Biochemist: The target is acylphosphatase from Serratia proteamaculans: MTQVCIAAYVYGVVQGVGFRYNTQHQATALGLSGYARNLDDGSVEVLACGEQPQVDKLVEWLKNGGPRSARVDRVLVEPRGAADFQGFSIRY

The starting binder is an antibody Fv: VH: QVQLVQSGAEVKKPGSSVKVSCKASGGTLKYDVISWVRQAPGQGLEYLGYIFPVRNKTNYNEKFKGRVTITADKSTSTAYMELSSLRSEDTAVYYCARLDVDVVTVFESTDVWGQGTMVTVSS VL: DVVMTQSPLSLPVTLGQPASISCRSSQSVLDIFGNNQLNWFQQRPGQSPRRLIYKVSNRDSGVPDRFSGSGSGTDFTLKISRVEAEDVGVYYCMQSVQGLVTFGQGTKLEIK

Backbone model:
């Protein structure tokens, strides 16, 4: 299977509510690499790489509200070129 | 409700440039994909490109690469499209629009279009 | 480039009768999530365009239910179940699969 990478930009009440931790947990369970990072505009950047079906599952989870502690209003997803990450981390 | 208000009509000479502005009111542009589309008199719609301001990402129709520059100023909630080396064939109404391009949204928002800016290129 | 071909380009319709507009893409309009990024726009005379339908069949807020979209693969259709005078204008299909947007040529709907 070909590796795919995407960047998802998650807007809403998504910072300070455990969002990055829960996204890391979900992405790791799906075998995805990349990172989750808070941005200065209050959004969370989620960069995820892996098998297309597993990337799709992560995006669907984000679209459906992510963790219960968050309110996800908008998810903007763009394709990204291949990247080589070790696991799925939280970036600051 | 977000509205997009464009700058006024322009008359330009061949070889010059035009810069059209597109200001959001009732919201901000930084989370939106802002597209530019033109329509020559009596013709269909032609896509120029977009900007995604929060990522400062642009993508241009290959036909216009080298002549078009799309920018945004998040502090003033204004996007700009500049077209250089103008020719008579560039005479058109130029629209800015918030369109879902390269994005996935939880709640599908309606498109928003500016009122259009007539650019006339003549000797 | 994905070429979008509309048929017919001119569509005279009797008021109150149905109308159907076809759009064919030169290649798949599926995005990486399996959604067909096929949209329909209306442009009334003298106005900016307005989206009617997104992702093949989803009606935008405020769009009357007489408008419907369907299709799969590379073949898509916009239907108006009962044409009203306010429906006069040009209709465009549009694809946005790879960030490069292309429009169909437009279909001019007129009341005959």
């Amino acid at each position: 299977m070909t590796q795919v990478c995407i960047a998802a930009y998650v807007y809403g009440v998504v910072q300070g509510v455990g969002f990055r931790y829960n996204t890391q947990h979900q992405a790791t369970a799906l075998g995805l690499s990349g990172y989750a990072r808070n941005l200065d505009d209050g959004s969370v950047e989620v960069l995820a790489c892996g098998e297309q079906p597993q990337v799709d599952k992560l995006v669907e989870w984000l679209k459906n509200g992510g963790p219960r502690s968050a309110r996800v209003d908008r998810v903007l997803v763009e394709p990204r070129g291949a990247a080589d990450f070790q696991g799925f981390s939280i970036r600051y | 409700q977000v509205q997009l208000v464009q700058s006024g009509a322009e008359v330009k000479k061949p070889g010059s440039s035009v810069k059209v502005s597109c200001k959001a009111s009732g919201g901000t542009l930084k989370y939106d994909v802002i597209s530019w589309v033109r329509q020559a008199p009596g013709q269909g719609l032609e896509y120029l490109g977009y900007i995604f301001p929060v990522r400062n990402k642009t993508n241009y129709n290959e036909k216009f690469k080298g002549r078009v520059t799309i920018t945004a100023d998040k502090s003033t909630s204004t996007a700009y499209m500049e077209l250089s080396s103008l020719r008579s064939e560039d005479t058109a109404v130029y629209y800015c629009a918030r369109l879902d391009v390269d994005v996935v949204t939880v709640f599908e928002s309606t498109d928003v279009w500016g009122q259009g800016t007539m650019v006339t290129v003549s000797s | 480039d994905v070429v979008m071909t509309q048929s017919p380009l001119s569509l005279p319709v009797t008021l109150g009768q149905p109308a159907s507009i076809s759009c064919r893409s030169s290649q798949s309009v599926l995005d990486i999530f399996g959604n067909n990024q096929l949209n329909w726009f209306q442009q009334r005379p003298g106005q900016s365009p307005r989206r009617l339908i997104y992702k093949v069949s989803n009606r935008d807020s405020g769009v009357p239910d007489r408008f419907s979209g369907s299709g799969s693969g590379t073949d898509f259709t916009l239907k108006i179940s009962r044409v009203e005078a306010e429906d006069v204008g040009v209709y465009y299909c549009m694809q946005s699969v790879q960030g490069l947007v292309t429009f169909g040529q437009g279909t001019k709907l007129e009341i005959k």

Where do they meet?

Structural biologist: Mainly on the target's strands. H: and L: mark the heavy and light chains, target residues have no prefix, and numbering is sequential along each chain. CDR-H3 lies against D73 through V77 and the helical K63. H:Y31 touches Y11, H:D32 and H:D100 form salt bridges with R74, and CDR-L1 reaches Q52. All structures and outcomes here come from comparing computed models, without any measurement.

Biochemist: What happens with H:V103Y and H:T105H?

Structural biologist: In CDR-H3, H:V103 rests on L76 and H:T105 on R74. The prediction is essentially unchanged, so the starting design remains the parent sequence, the one each variant builds on. Neither new ring can be placed reliably, which leaves no contacts to interpret.

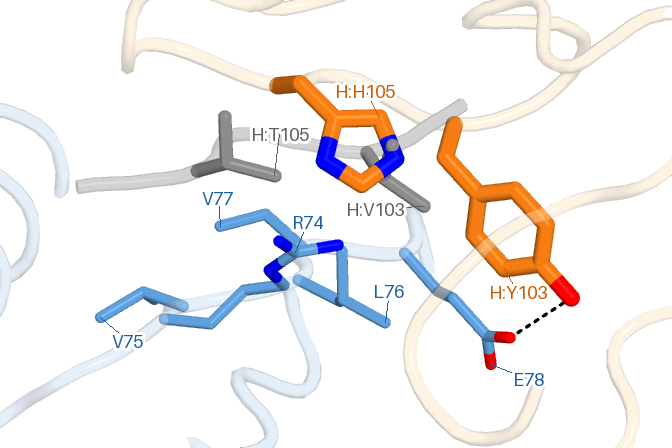
H:V103Y and H:T105H near R74 through E78, with old side chains gray, new ones orange and target residues blue. Dashes in these pictures mark polar contacts in a single prediction; the text counts only contacts that most of the models share.

Biochemist: And H:V103M alone?

Structural biologist: It replaces the same valine on L76. The result is a slight predicted gain, and this becomes the parent sequence. The methionine has no stable partner. H:F107 picks up R74 as H:V106 releases it, while H:V104 leaves K63 and L:I32 loses its hydrogen bond to Q52. An unbranched side chain may let the loop resettle, but the contacts don't clearly explain the gain.

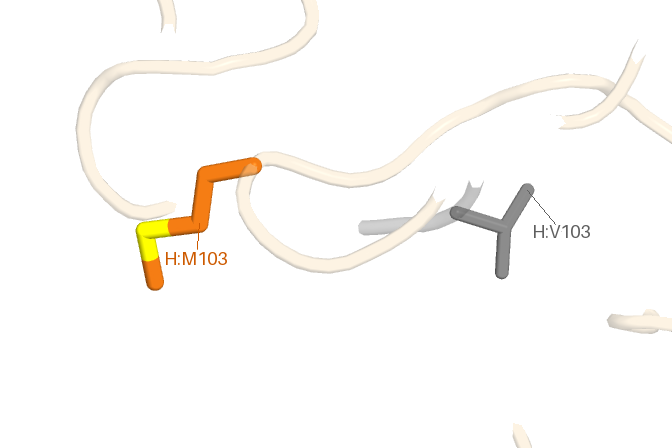
H:V103M, with the old binder laid onto the new pose.

Biochemist: What about H:V106P with H:F107Y?

Structural biologist: H:V106 touches K63 and V75, and H:F107 lies against R74. Together the substitutions give a predicted loss, with no dependable pose. Proline may restrict this loop unfavorably, though the tyrosine's added hydroxyl could also matter.

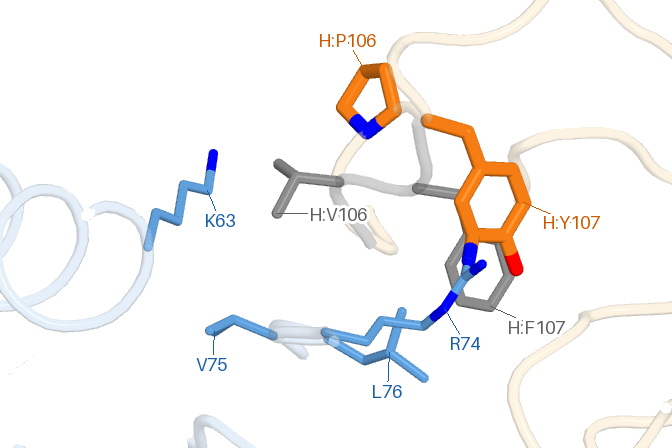
H:V106P and H:F107Y beside K63, R74, V75 and L76.

Biochemist: Suppose H:V106P comes with H:P53L and H:T105H?

Structural biologist: Besides the valine on K63 and V75, that changes H:T105, now on L76, and H:P53 in CDR-H2, which has no regular partner. This too is a predicted loss, and the binder's placement is uncertain. Sharing H:V106P with the previous variant makes it a suspect, but neither variant isolates it.

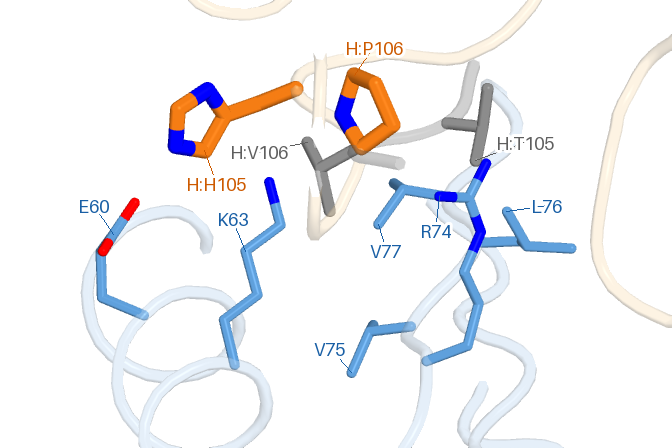
H:V106P and H:T105H with E60, K63 and R74 through V77.

Biochemist: How do H:K30N, H:Y31I, H:F52H and H:T105L fare?

Structural biologist: In CDR-H1, H:K30 touches D41 and hydrogen-bonds to its backbone, while H:Y31 meets Y11. H:T105 touches L76, and H:F52 currently holds nothing. A large predicted loss follows, without a trustworthy pose. Disturbing several contacts at once plausibly costs too much.

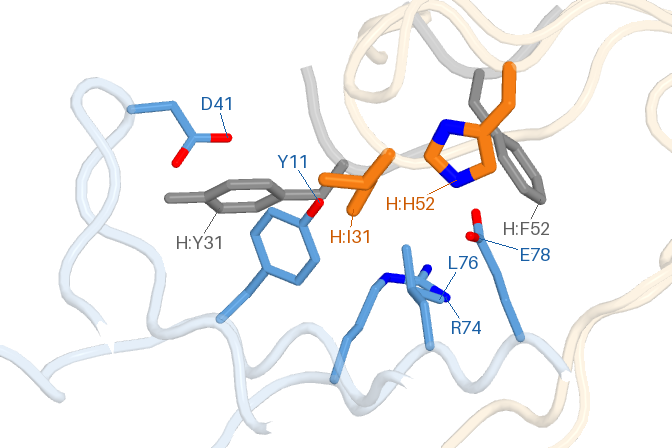
H:Y31I and H:F52H among Y11, D41, R74, L76 and E78.

Biochemist: And H:P53L, H:T58R, H:F107Y and L:G99S?

Structural biologist: Only H:F107 consistently touches the target, at R74. The set brings a predicted loss, so the parent sequence stays. The new arrangement is unresolved, and I can't separate a change at R74 from indirect effects on loop shape.

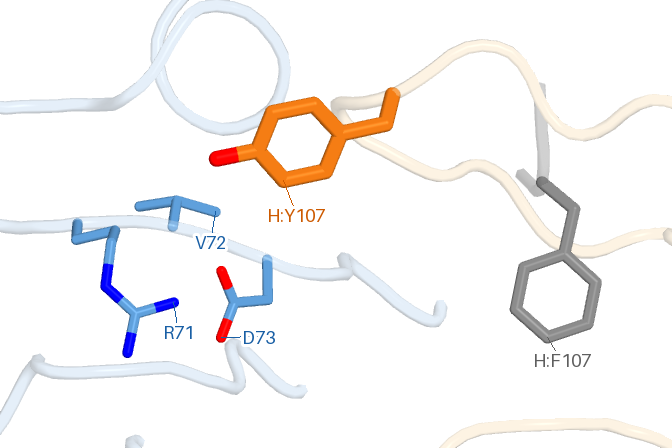
H:F107Y near R71, V72 and D73, with the old binder laid onto the new pose.

Biochemist: What do H:F52L, H:D100N and L:L100P do?

Structural biologist: These sit in CDR-H2, CDR-H3 and CDR-L3, and none has a lasting contact in the parent sequence. There is a slight predicted gain, and all three carry forward. H:L52 meets L76, while the other two remain unengaged. H:Y31 adds R74, L:I32 regains its backbone hydrogen bond to Q52, and H:T105 leaves L76. Leucine against leucine is a sensible hydrophobic match, although its share is unknown.

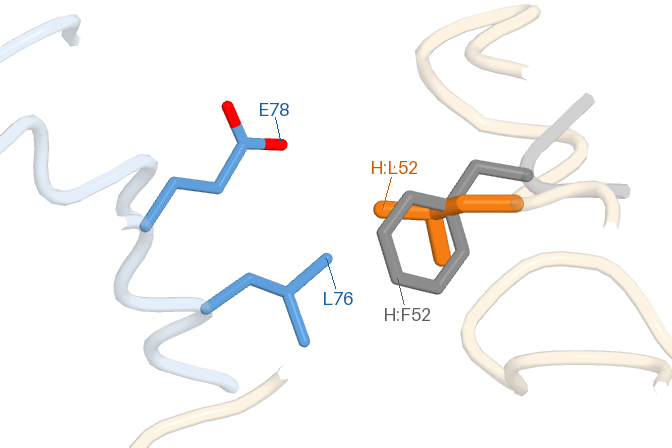
H:F52L beside L76 and E78.

Biochemist: What about H:D102E with L:D60A?

Structural biologist: H:D102 only grazes P79, and L:D60 in CDR-L2 has no steady partner. The pair yields a slight predicted gain and joins the parent sequence. Neither new residue holds the target, but H:T105 forms a backbone-to-backbone hydrogen bond with V77, and H:F107 reaches V59 and V77. H:V106 lets go of V75, and L:F33 of V77. The benefit seems indirect, perhaps through better alignment with the strand.

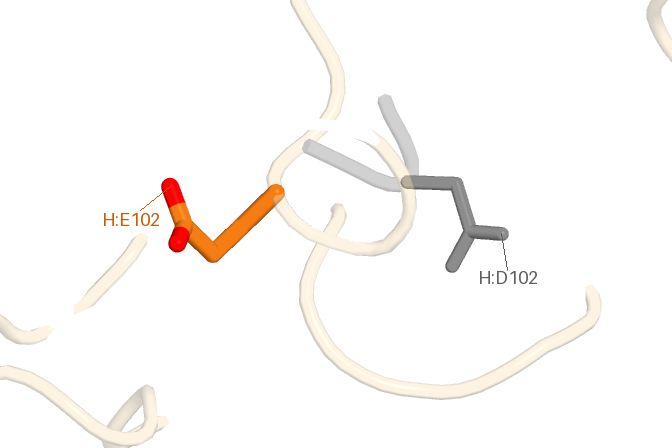
H:D102E, with the old binder superimposed on the new pose.

Biochemist: And H:L99S, H:V101G, H:V106P and H:E108G, all in CDR-H3?

Structural biologist: H:V106 now rests on L76, H:E108 brushes K63, and the others make no persistent contact. This variant shows a predicted gain and becomes the parent sequence. H:G101, H:N100 and H:Y31 all acquire backbone hydrogen bonds to R74, and H:D32 recovers its salt bridge there. The other new residues have no stable partners, H:T105 loses its bond to V77, and H:F107 leaves V59 and K63.

Glycine may let the backbone turn toward R74, an arginine that can donate several hydrogen bonds, but the credit belongs to the set. H:V106P also appears in two losing variants, so its effect may depend on its neighbors.

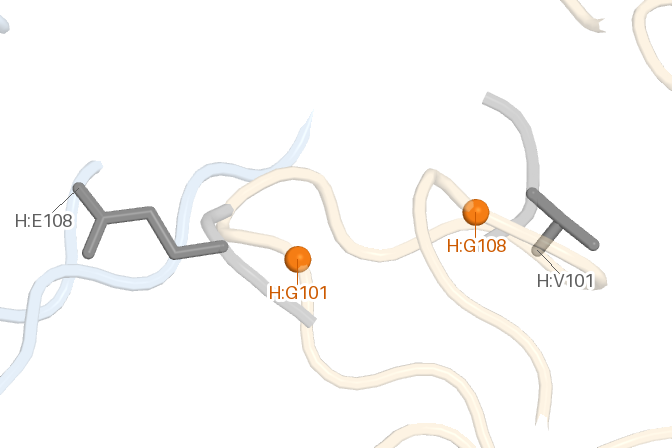
H:V101G and H:E108G, with the old binder laid onto the new pose.

Biochemist: What comes of H:N100A, H:E102W and H:M103F?

Structural biologist: H:N100 has its backbone bond to R74. H:E102 now forms a salt bridge with K63 and pairs with the V77 backbone, while H:M103 covers V77 and P79. The prediction is probably a loss, so the parent sequence stands. Tryptophan still touches K63 and keeps the backbone pairing, but cannot supply the charge. Phenylalanine retains only V77. R74 loses its links to H:D32 and heavy positions 100 and 101, which suggests that added bulk doesn't replace polar contacts.

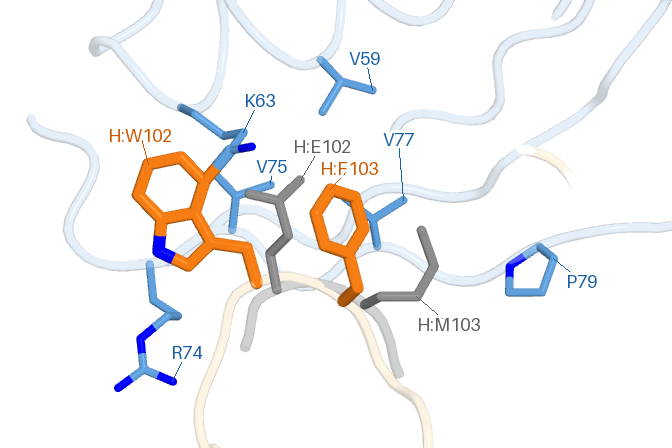
H:E102W and H:M103F with V59, K63, R74, V75, V77 and P79.

Biochemist: And H:M103F by itself?

Structural biologist: That isolates the methionine spanning V77 and P79, and a predicted loss results. The ring keeps V77 but misses P79, and H:V104 comes off L76. A flexible chain likely fits this surface better than a rigid ring.

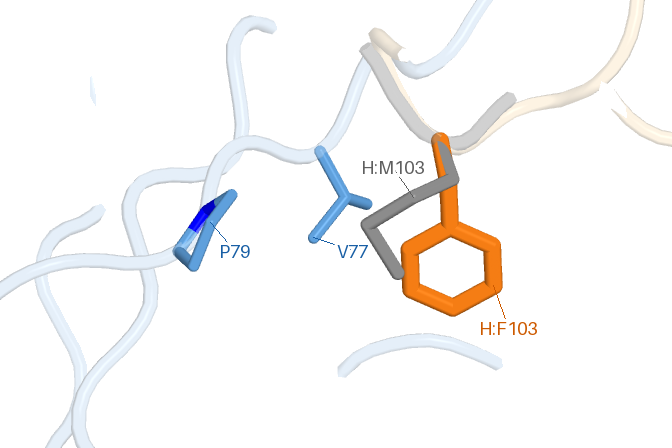
H:M103F beside V77 and P79.

Biochemist: How about H:L52R, H:G101V, H:E102M and H:M103V?

Structural biologist: All four are engaged: H:L52 with L76, H:G101 with R74, H:E102 with K63 and V77, and H:M103 with V77 and P79. The predicted loss is large, and no reliable pose emerges. Putting charge beside L76, removing the acid near K63 and stiffening the loop with valines could each contribute.

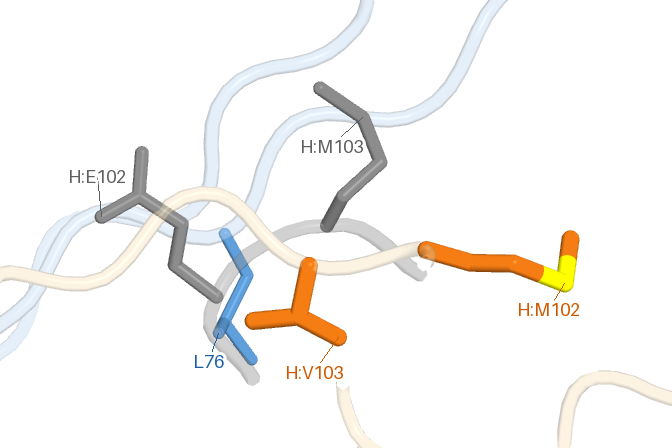
H:E102M and H:M103V near L76, with the old binder superimposed on the new pose.

Biochemist: What does H:G101P do?

Structural biologist: The glycine bonds to R74 through its backbone. Replacing it causes a large predicted loss. Proline keeps that bond, but H:N100 trades its backbone bond to R74 for another hydrogen bond there, H:V104 leaves L76, and H:M103 adds E78. Such modest shifts hardly explain the size. I infer that this loop needs glycine's freedom or small volume, consistent with the variants that exchange glycine and valine here.

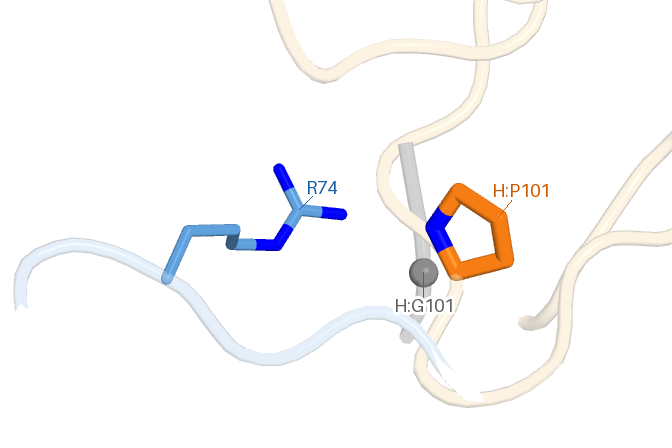
H:G101P next to R74.

Biochemist: And H:Y31I, H:V54I and L:G34Q?

Structural biologist: H:Y31 lies against Y11 and R74, with a backbone bond to the latter. H:V54 also touches Y11, and L:G34 skims Q52. This gives a large predicted loss and an uncertain pose. Both variants containing H:Y31I fare badly, suggesting that the aromatic ring matters, though neither tests it alone.

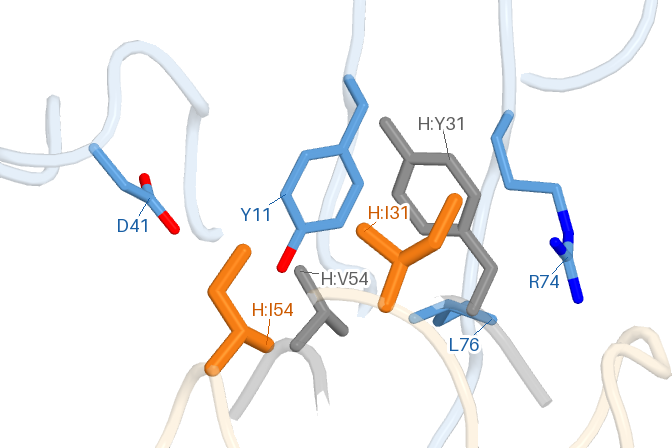
H:Y31I and H:V54I among Y11, D41, R74 and L76.

Biochemist: Which design is best overall?

Structural biologist: The one carrying H:F52L, H:L99S, H:D100N, H:V101G, H:D102E, H:V103M, H:V106P, H:E108G, L:D60A and L:L100P. It shows a large predicted gain over the start, with moderate confidence in its interface. Its sequence is: VH: QVQLVQSGAEVKKPGSSVKVSCKASGGTLKYDVISWVRQAPGQGLEYLGYILPVRNKTNYNEKFKGRVTITADKSTSTAYMELSSLRSEDTAVYYCARSNGEMVTPFGSTDVWGQGTMVTVSS VL: DVVMTQSPLSLPVTLGQPASISCRSSQSVLDIFGNNQLNWFQQRPGQSPRRLIYKVSNRASGVPDRFSGSGSGTDFTLKISRVEAEDVGVYYCMQSVQGPVTFGQGTKLEIK

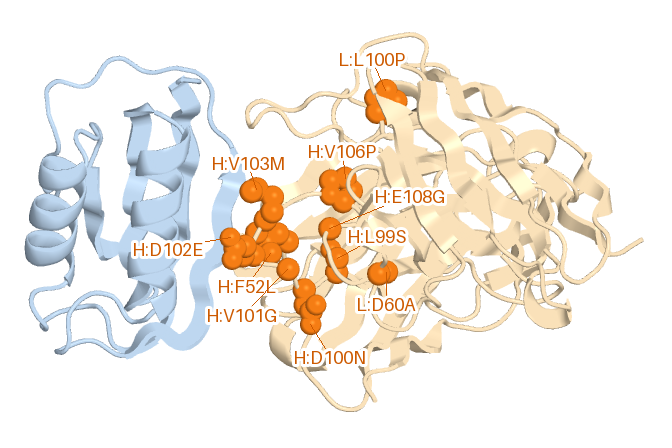
The final complex, with the target pale blue, the binder pale orange and side chains that differ from the start as orange spheres.

Biochemist: So what does this target want from a binder?

Structural biologist: The predictions favor surrounding R74 with an acid at H:D32 and backbone hydrogen bonds from H:Y31, H:N100 and H:G101. They favor pairing the V77 backbone with H:E102 and H:V104, with the glutamate also meeting K63. Hydrophobic packing surrounds these bonds: flexible H:M103 on V77 and P79, aliphatic H:L52 and H:V104 on L76, aromatic H:Y31 on Y11, and L:F33 on V4 and I6.

The clearest things to avoid are proline at H:G101 and phenylalanine at H:M103, since each is tested alone. Combined variants also argue, less firmly, against removing the H:Y31 ring, neutralizing H:E102 or placing a charge at H:L52.